The target is a uroporphyrinogen decarboxylase (URO-D) domain-containing protein from Exiguobacterium.

Target sequence: MSETLERYPPDQFMIPCHLIGKNFSPRVASEKTGIRFYTQTEVGEMERIGKQIATHGHASFEPPMEFQQMENPYIGLFWMVDTLTEHIDTLRSCGADHIYIDLGVIYYGDLKLGFDPDFLMKLANLKIEFWISGYEEKGENS

Starting binder: DERVFRLTDYDFIRFLNIYDKFEFEAETFPFSSEYADLVRRLADLLDLLVEAKDNEAEAASIREEAHEVIIELFRVRREALQ

Predicted structure:
């Protein structure tokens, strides 16, 4: 059997949650919830892209890496929904007016996703947006 | 009607979010010069996209290149984490 880059790596999920608000302070939100944001911008700071003064607070967090490396890629997503269920009211009280998950899926060939009813119910109860962004990795002949 | 503006903002927001993730990882993990160069390139493309807001042909070309850079970043990232 000739090897063809070992048949393709398994699919990966990236599971960031993004928070935005005109009166949102990521520092206050982190203090009140214990959530560690991997990026954050306070109102009045310079945006890194576009060189504009931020008119909205902005922050993002993700599941701990150990959940992202599990055999079942959905574990991190379940962690995210459970974590948001615990903290959503506090995050909104800190000014996060727009909260959403952007599920990034890095895949080969077919994109296949499935969500059970219990997950869909928990997600709906959060009243947040749920985005899906697919990134198809190609073989040598892209 | 702001449909055109909202589509442009949506693409920019999506790419900015993924750039933030790659920038965070560049600060957290030891990484190759290739990874750092790709993160820098993505930042440059996002700045160019902001400047191209009124030129859809140019913006479309920039979005296409940004998507390619993101794909390469995912590949380099996977190899580094194995």
């Amino acid at each position: 059997m000739s090897e063809t880059l070992e048949r393709y790596p398994p699919d990966q999920f990236m599971i960031p949650c993004h928070l935005i608000g005109k009166n949102f302070s990521p520092r206050v939100a982190s203090e009140k919830t214990g959530i560690r944001f991997y990026t954050q911008t306070e109102v009045g700071e310079m945006e890194r892209i576009g060189k504009q003064i931020a008119t909205h607070g902005h922050a993002s967090f993700e599941p701990p890496m150990e959940f992202q490396q599990m055999e079942n890629p959905y574990i991190g997503l379940f962690w995210m929904v459970d974590t948001l269920t615990e903290h959503i009211d506090t995050l909104r009280s800190c000014g996060a007016d727009h909260i959403y998950i952007d599920l990034g899926v890095i895949y080969y060939g077919d994109l296949k996703l499935g969500f059970d009813p219990d997950f869909l119910m928990k997600l709906a109860n959060l009243k947040i947006e749920f985005w899906i962004s697919g990134y198809e990795e190609k073989g040598e002949n892209s | 009607d702001e449909r055109v503006f909202r589509l442009t903002d949506y693409d920019f927001i999506r790419f900015l979010n993924i750039y933030d993730k790659f920038e965070f990882e560049a600060e957290t993990f030891p990484f190759s010069s290739e990874y750092a160069d790709l993160v820098r390139r993505l930042a440059d493309l996002l700045d160019l996209l902001v400047e191209a807001k009124d030129n859809e042909a140019e913006a479309a070309s920039i979005r296409e290149e940004a998507h390619e850079v993101i794909i390469e970043l995912f590949r380099v990232r996977r190899e580094a984490l194995q």

None of these binders has been made or tested; all structures and binding effects are predictions.

## Round 1

The swaps are F12I, K21R, F29R and H67R. Binder F12 rests on target I49, F29 on M65 and H67 on Y135, while K21 lies against target M14 and Y38 and salt-bridges to E62. This binder should bind less avidly than its parent, the starting sequence, which stays.

R21 keeps the lysine's contacts, and R67 adds a hydrogen bond to the target's G134 backbone. But I12 loses target I49 and R29 only grazes M65, so poorer hydrophobic packing may be the cost.

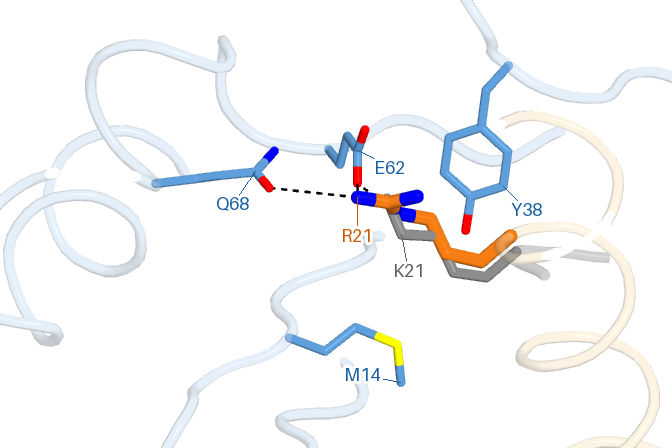
K21R beside target M14, Y38, E62 and Q68, with the old side chain gray, the new one orange and target residues blue. Each close-up shows one of several predicted models, with close polar atoms joined by dashes; the description keeps to bonds found in a majority of the models.

## Round 2

Y19F and E23V both sit in the first helix, where binder Y19 touches target I49 and E23 forms a salt bridge with target R48. The predicted consequence for complex formation is a gain, and both enter the parent sequence.

F19 covers target R48 as well as I49, though V23 only brushes R48 and binder F12 lets go of I49. The salt bridge appears dispensable, perhaps because a nonpolar surface suits the isoleucine and the arginine's aliphatic stem.

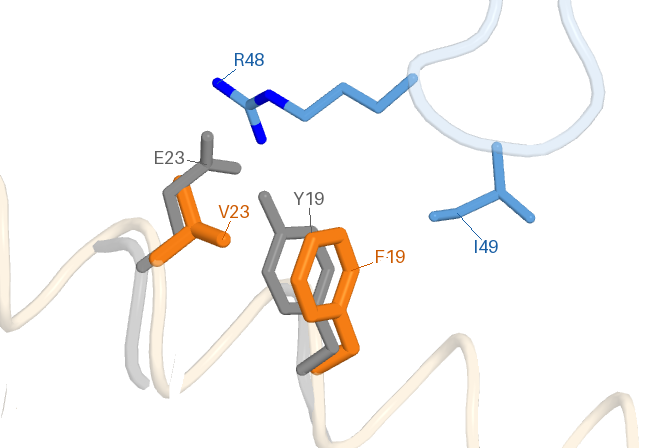
Y19F and E23V with target R48 and I49.

## Round 3

Next come F24Y, D47N and H67R. Binder F24 leans on target Y38, D47 in the second helix hydrogen-bonds to the target's G50 backbone, and position 67 started out against Y135. The mutant's predicted binding is essentially preserved, and the parent sequence stays.

Y24 still meets target Y38, and N47 keeps the backbone bond while adding contact with I49. R67 finds no lasting partner. Small effects could be cancelling.

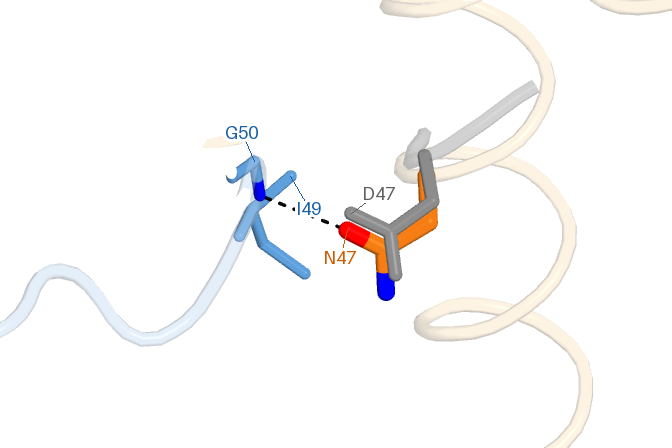
D47N with target I49 and G50.

## Round 4

F24Y and D47N return, now with Y10Q. The outgoing binder residues F24, D47 and Y10 contact target Y38, G50 and W131, respectively. Where these swaps are made, predicted affinity climbs, and all three are carried forward.

Q10 stays on target W131, and Y24 and N47 behave as before. Binder R78 trades a hydrogen bond with target Y108 for one with the P10 backbone, and contacts Q12. The difference from round 3 could come from adding Y10Q or from omitting H67R.

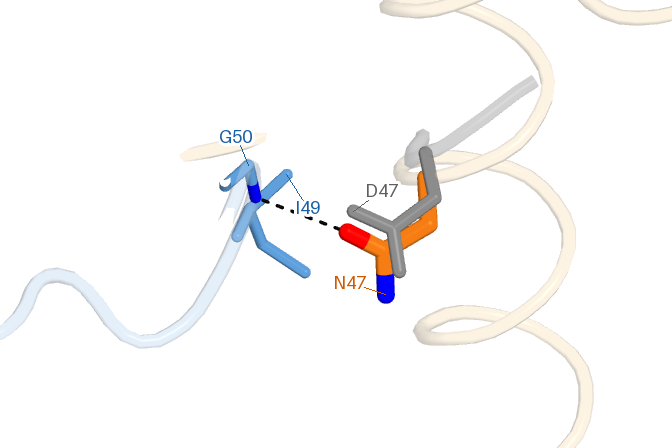
D47N beside target I49 and G50.

## Round 5

D1G changes the binder's N-terminal residue, which has no stable target contact, and Q10R replaces the glutamine on target W131. Applied to the parent sequence, the pair is predicted to be about binding-neutral and is not kept.

G1 remains free. R10 holds target W131 and adds a salt bridge to E129, while binder I71 loses target E137 and R78 switches back to Y108. A new ion pair may bring little once the cost of shedding water is paid.

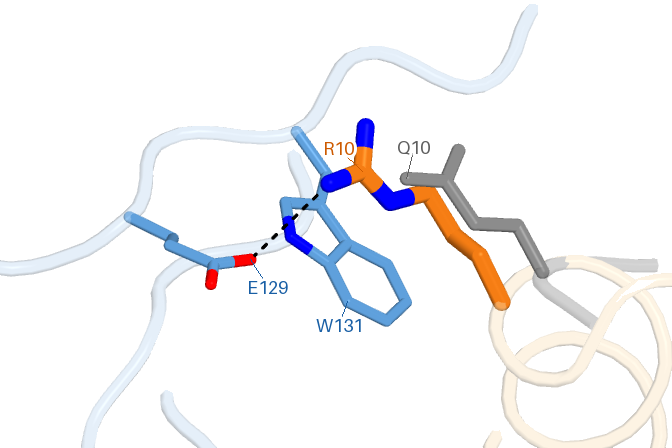
Q10R with target E129 and W131.

## Round 6

This variant carries L7A, R14Y, F19L and K21R. Binder L7 has no regular partner, but R14 salt-bridges to target D102, lies on W131 and hydrogen-bonds to S133. F19 covers target R48 and I49, and K21 engages M14, Y38 and E62. Predicted affinity is greatly decreased relative to the parent sequence, which stands.

The complex cannot be modelled with confidence, so the new contacts are unknown. R14Y is a reasonable suspect, since tyrosine cannot supply a positive charge to target D102, but it is not isolated.

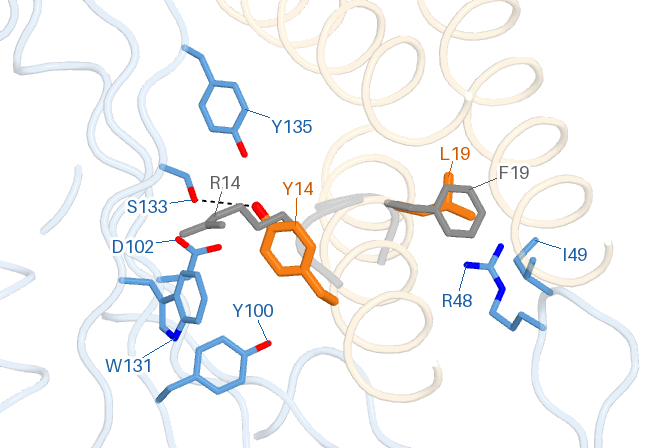
R14Y and F19L with target R48, I49, Y100, D102, W131, S133 and Y135.

## Round 7

Here K21R, at the lysine paired with target E62, accompanies V4D and E56N, at binder positions with no persistent target contact. This binder should bind about as avidly as the parent sequence, which is retained.

R21 keeps the salt bridge, D4 grazes target Q52, and N56 stays clear. Binder R6 picks up target Q52 and F12 regains I49, while R78 loses P10 and Q12. These shifts may roughly balance.

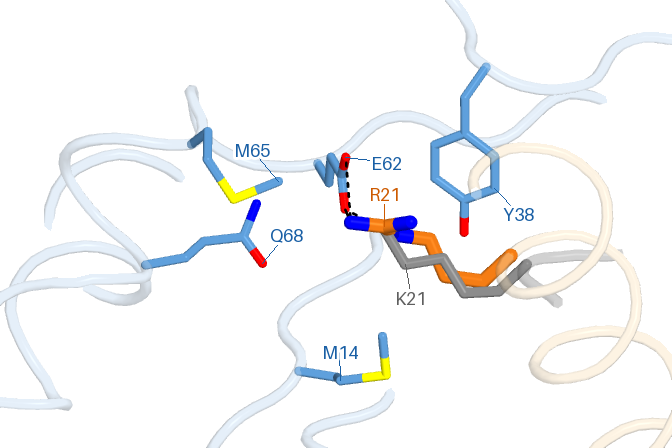
K21R among target M14, Y38, E62, M65 and Q68.

## Round 8

Q10M and D20S replace the binder glutamine on target W131 and an aspartate that touches target T39 and salt-bridges to R48. For complex formation, the prediction is a large loss, and neither is kept.

M10 still contacts target W131 and S20 still touches T39, but the salt bridge is gone, as is binder I71's contact with target E137. With binder E23 already replaced, removing another acid near target R48 may be costly, although Q10M could contribute.

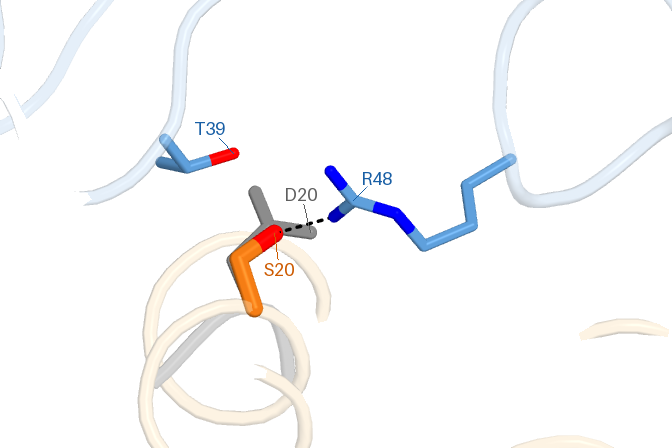
D20S with target T39 and R48.

## Round 9

Q10I, I13L, L16R and V23A run along the first helix. Binder Q10 and I13 sit on target W131, L16 on I49 and V23 on R48. The mutant's computed binding is diminished, so the parent sequence is unchanged.

I10 holds target W131, but L13 loses it and A23 scarcely reaches R48. R16 leaves target I49 for a salt bridge with E47, and binder N47 also loses I49. The new charge pair probably cannot repay so much lost packing.

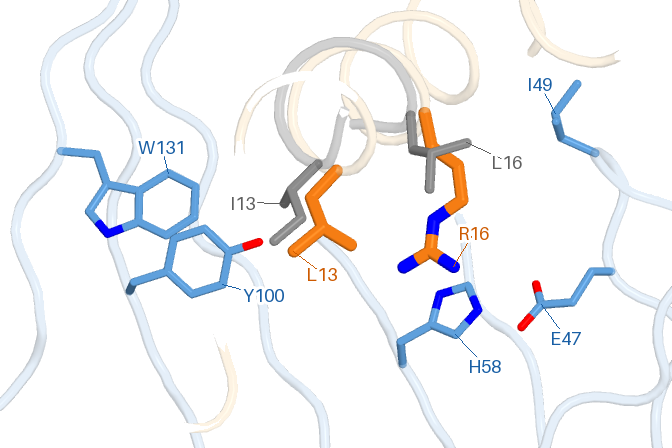
L16R and I13L with target E47, I49, H58, Y100 and W131.

## Round 10

R3E, V4D, F5Y and P30N all fall in binder loops, at residues with no sustained target contact. With these in place, predicted affinity climbs, and all four join the parent sequence.

E3 and N30 remain free, while D4 and Y5 just brush target T55 and Q52. The bigger change is next door: binder R6 now lies against target E47 and hydrogen-bonds to Q52 and the I49 backbone. The swaps may help indirectly by positioning this arginine, though none can be credited alone.

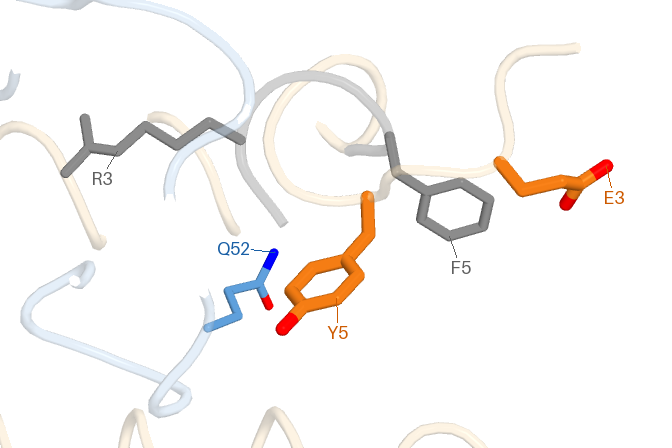
R3E and F5Y near target Q52, with the old binder laid onto the new pose.

## Round 11

The swaps are R14P, V23Q, F29I and L46F. Binder R14 engages target D102, W131 and S133, while V23, F29 and L46 rest on target R48, M65 and I49, respectively. Applied to the parent sequence, they are predicted to disfavor binding strongly and are discarded.

As in round 6, replacing R14 coincides with no reliable binding pose. Proline removes the charge and would tend to distort the helix, although the other swaps may share the blame.

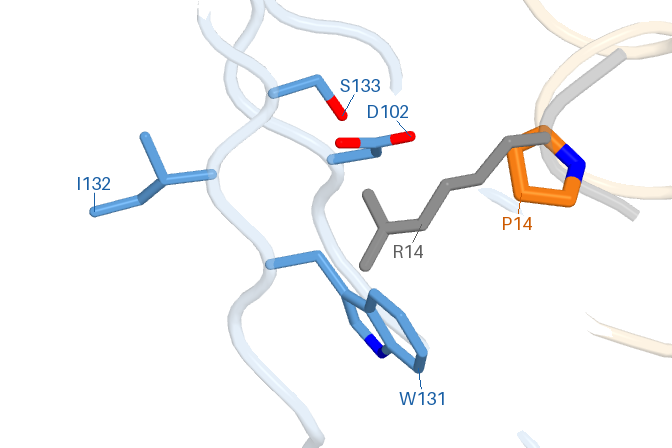
R14P with target D102, W131, I132 and S133.

## Round 12

R6I comes with E51K, I62V and I71L. Binder R6 salt-bridges to target E47 and hydrogen-bonds to I49 and Q52; I71 touches target Y135, and E51 and I62 have no steady partners. The variant's predicted affinity is decreased, and the parent sequence stays.

L71 keeps target Y135, and K51 and V62 remain off the interface. I6 holds none of the arginine's contacts, the likeliest explanation, since its side chain has neither charge nor hydrogen-bond donors.

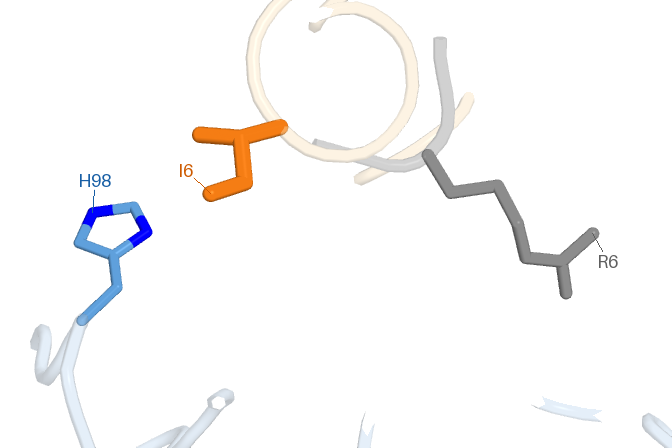
R6I with target H98, the old binder laid onto the new pose.

## Round 13

K21R and H67R are now tried as a pair. Binder K21 contacts target M14, Y38 and E62, while H67 no longer has a consistent partner. This binder should bind less avidly than the parent sequence, and is dropped.

R21 reproduces the lysine's contacts, and R67 skims target G134 and Y135. Binder I71 loses target Y135 and R78 loses its bond to P10, suggesting that the third helix sits less well.

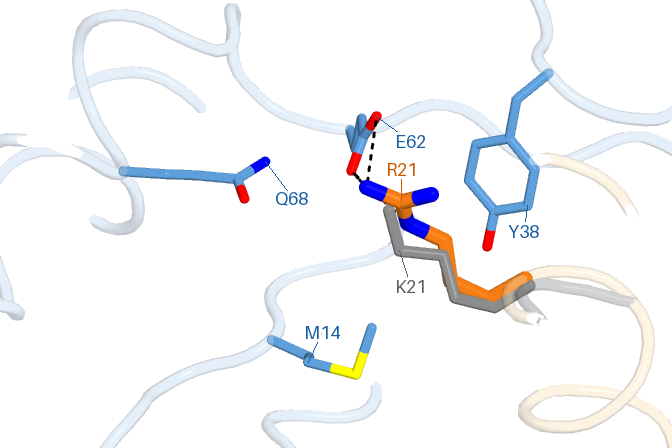
K21R with target M14, Y38, E62 and Q68.

## Round 14

D20W, Y24V and R75N replace binder residues that touch target T39, rest on Y38 and graze E137, respectively. The computed effect on complex formation is a large loss, so the parent sequence stands.

W20 contacts target T39 and R48, V24 still meets Y38, and N75 grazes E137. Elsewhere, binder F12 and R14 gain contacts, but V23 loses target R48, and R6 and R78 lose hydrogen bonds. Tryptophan may crowd the site, and valine offers target Y38 less surface than a ring.

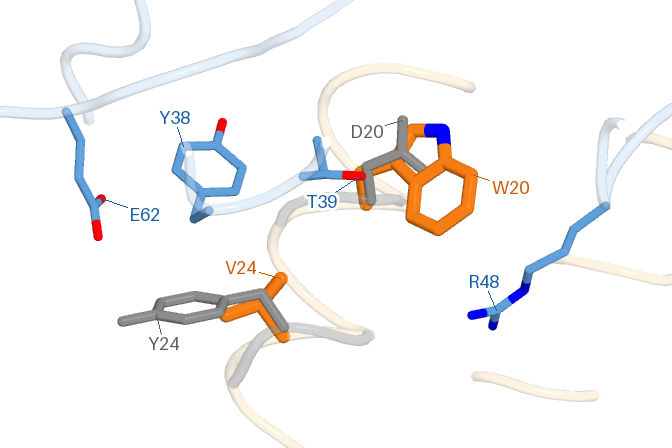
D20W and Y24V with target Y38, T39, R48 and E62.

## Round 15

This mutant combines F12L, Y24F, E27Y and I70Y. Binder F12 and E27 lightly touch target I49 and R48, while Y24 rests on target Y38 and I70 on Y135. Predicted binding is sharply diminished, and nothing is kept.

F24 retains target Y38 and L12 brushes I49 and Q52, but Y27 has no stable partner and Y70 hardly reaches Y135. Binder D20 and K21 gain contacts, while R6 loses packing and hydrogen bonds. The bulkier tyrosines may unseat the binder.

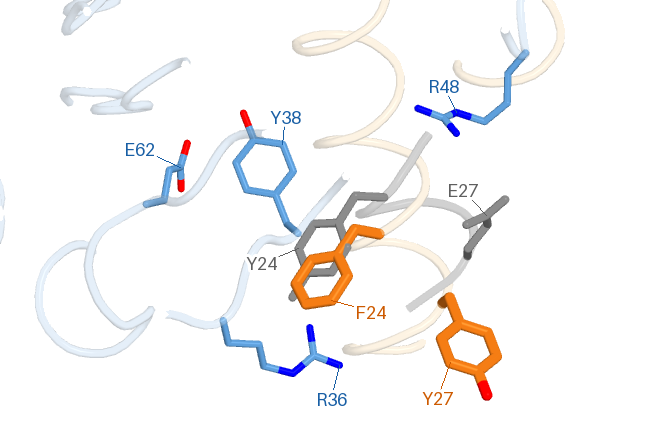
Y24F and E27Y with target R36, Y38, R48 and E62.

## Round 16

D9E and S61R alter binder residues with no steady target contact, while K21R again changes the partner of target M14, Y38 and E62. With these swaps, predicted affinity slips, and the parent sequence remains.

E9 and R61 stay unengaged, and R21 keeps the same partners. Binder R6 loses its packing on target E47 and its hydrogen bonds to I49 and Q52. That could account for the drop, but the contacts do not show why it happens.

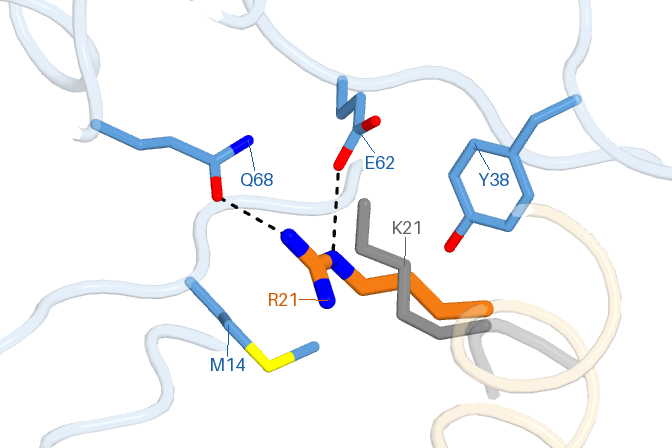
K21R alongside target M14, Y38, E62 and Q68.

## Round 17

The swaps are V23K, E27Y, I71E and R75Q. Binder V23 rests on target R48, which E27 grazes; I71 lies on target Y135, and R75 brushes E137. Applied to the parent sequence, the set is predicted to disfavor binding heavily and is not adopted.

K23 and Y27 have no lasting contacts, and binder F19 also loses target R48, perhaps because lysine puts a like charge nearby. E71 exchanges target Y135 for a salt bridge with K138, which Q75 barely reaches. Again, a new ion pair does not seem to replace lost packing.

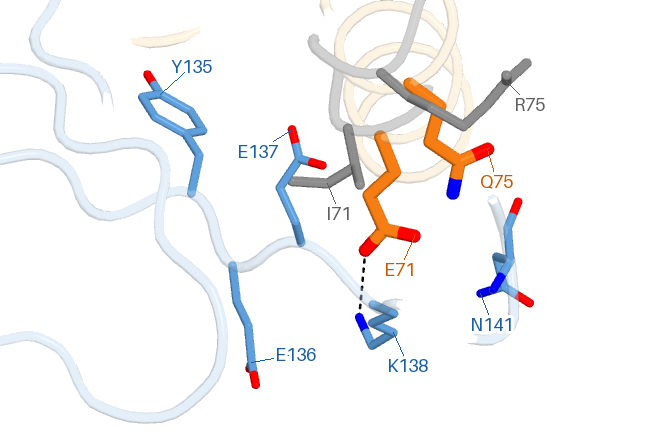
I71E and R75Q with target Y135, E136, E137, K138 and N141.

## What the target wants

The best design comes from round 10, carries R3E, V4D, F5Y, Y10Q, Y19F, E23V, F24Y, P30N and D47N, and is predicted to bind far better than the start, with a confidently modelled interface.

Final binder: DEEDYRLTDQDFIRFLNIFDKFVYEAETFNFSSEYADLVRRLADLLNLLVEAKDNEAEAASIREEAHEVIIELFRVRREALQ

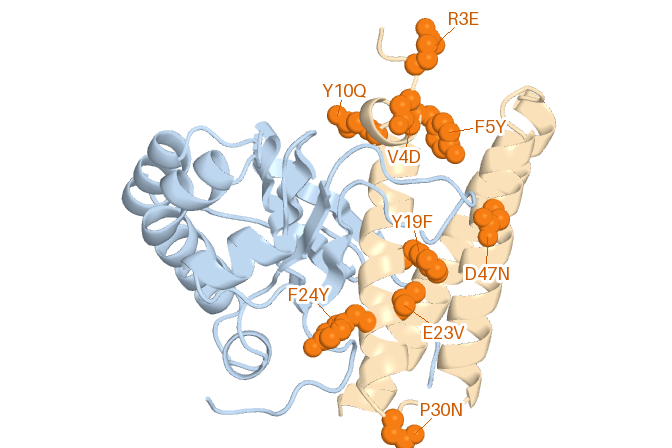
The final complex, with the target pale blue, the binder pale orange and side chains that differ from the start as orange spheres.

The predictions favor hydrophobic cover for the target's R48–I49 loop from binder L16, F19, V23 and L46, with N47 bonding to the target's G50 backbone. They also favor binder I13 on target W131, an aromatic ring at binder 24 on Y38, F29 on M65, and I70, I71 and F74 around Y135. Binder position 10 accommodates glutamine or arginine.

The favored polar anchors are binder R14 at target D102 and S133, R6 at E47, I49 and Q52, and K21 at E62, where arginine shows no advantage. Binder D20 is best kept near target T39 and R48. Binder N17 and R78 also hydrogen-bond to the target, but were never varied.

The predictions argue against replacing binder R6, R14 or D20, putting a positive charge at binder 23, and trading hydrophobic packing for new salt bridges. Since every round changes several residues, these preferences remain inferences.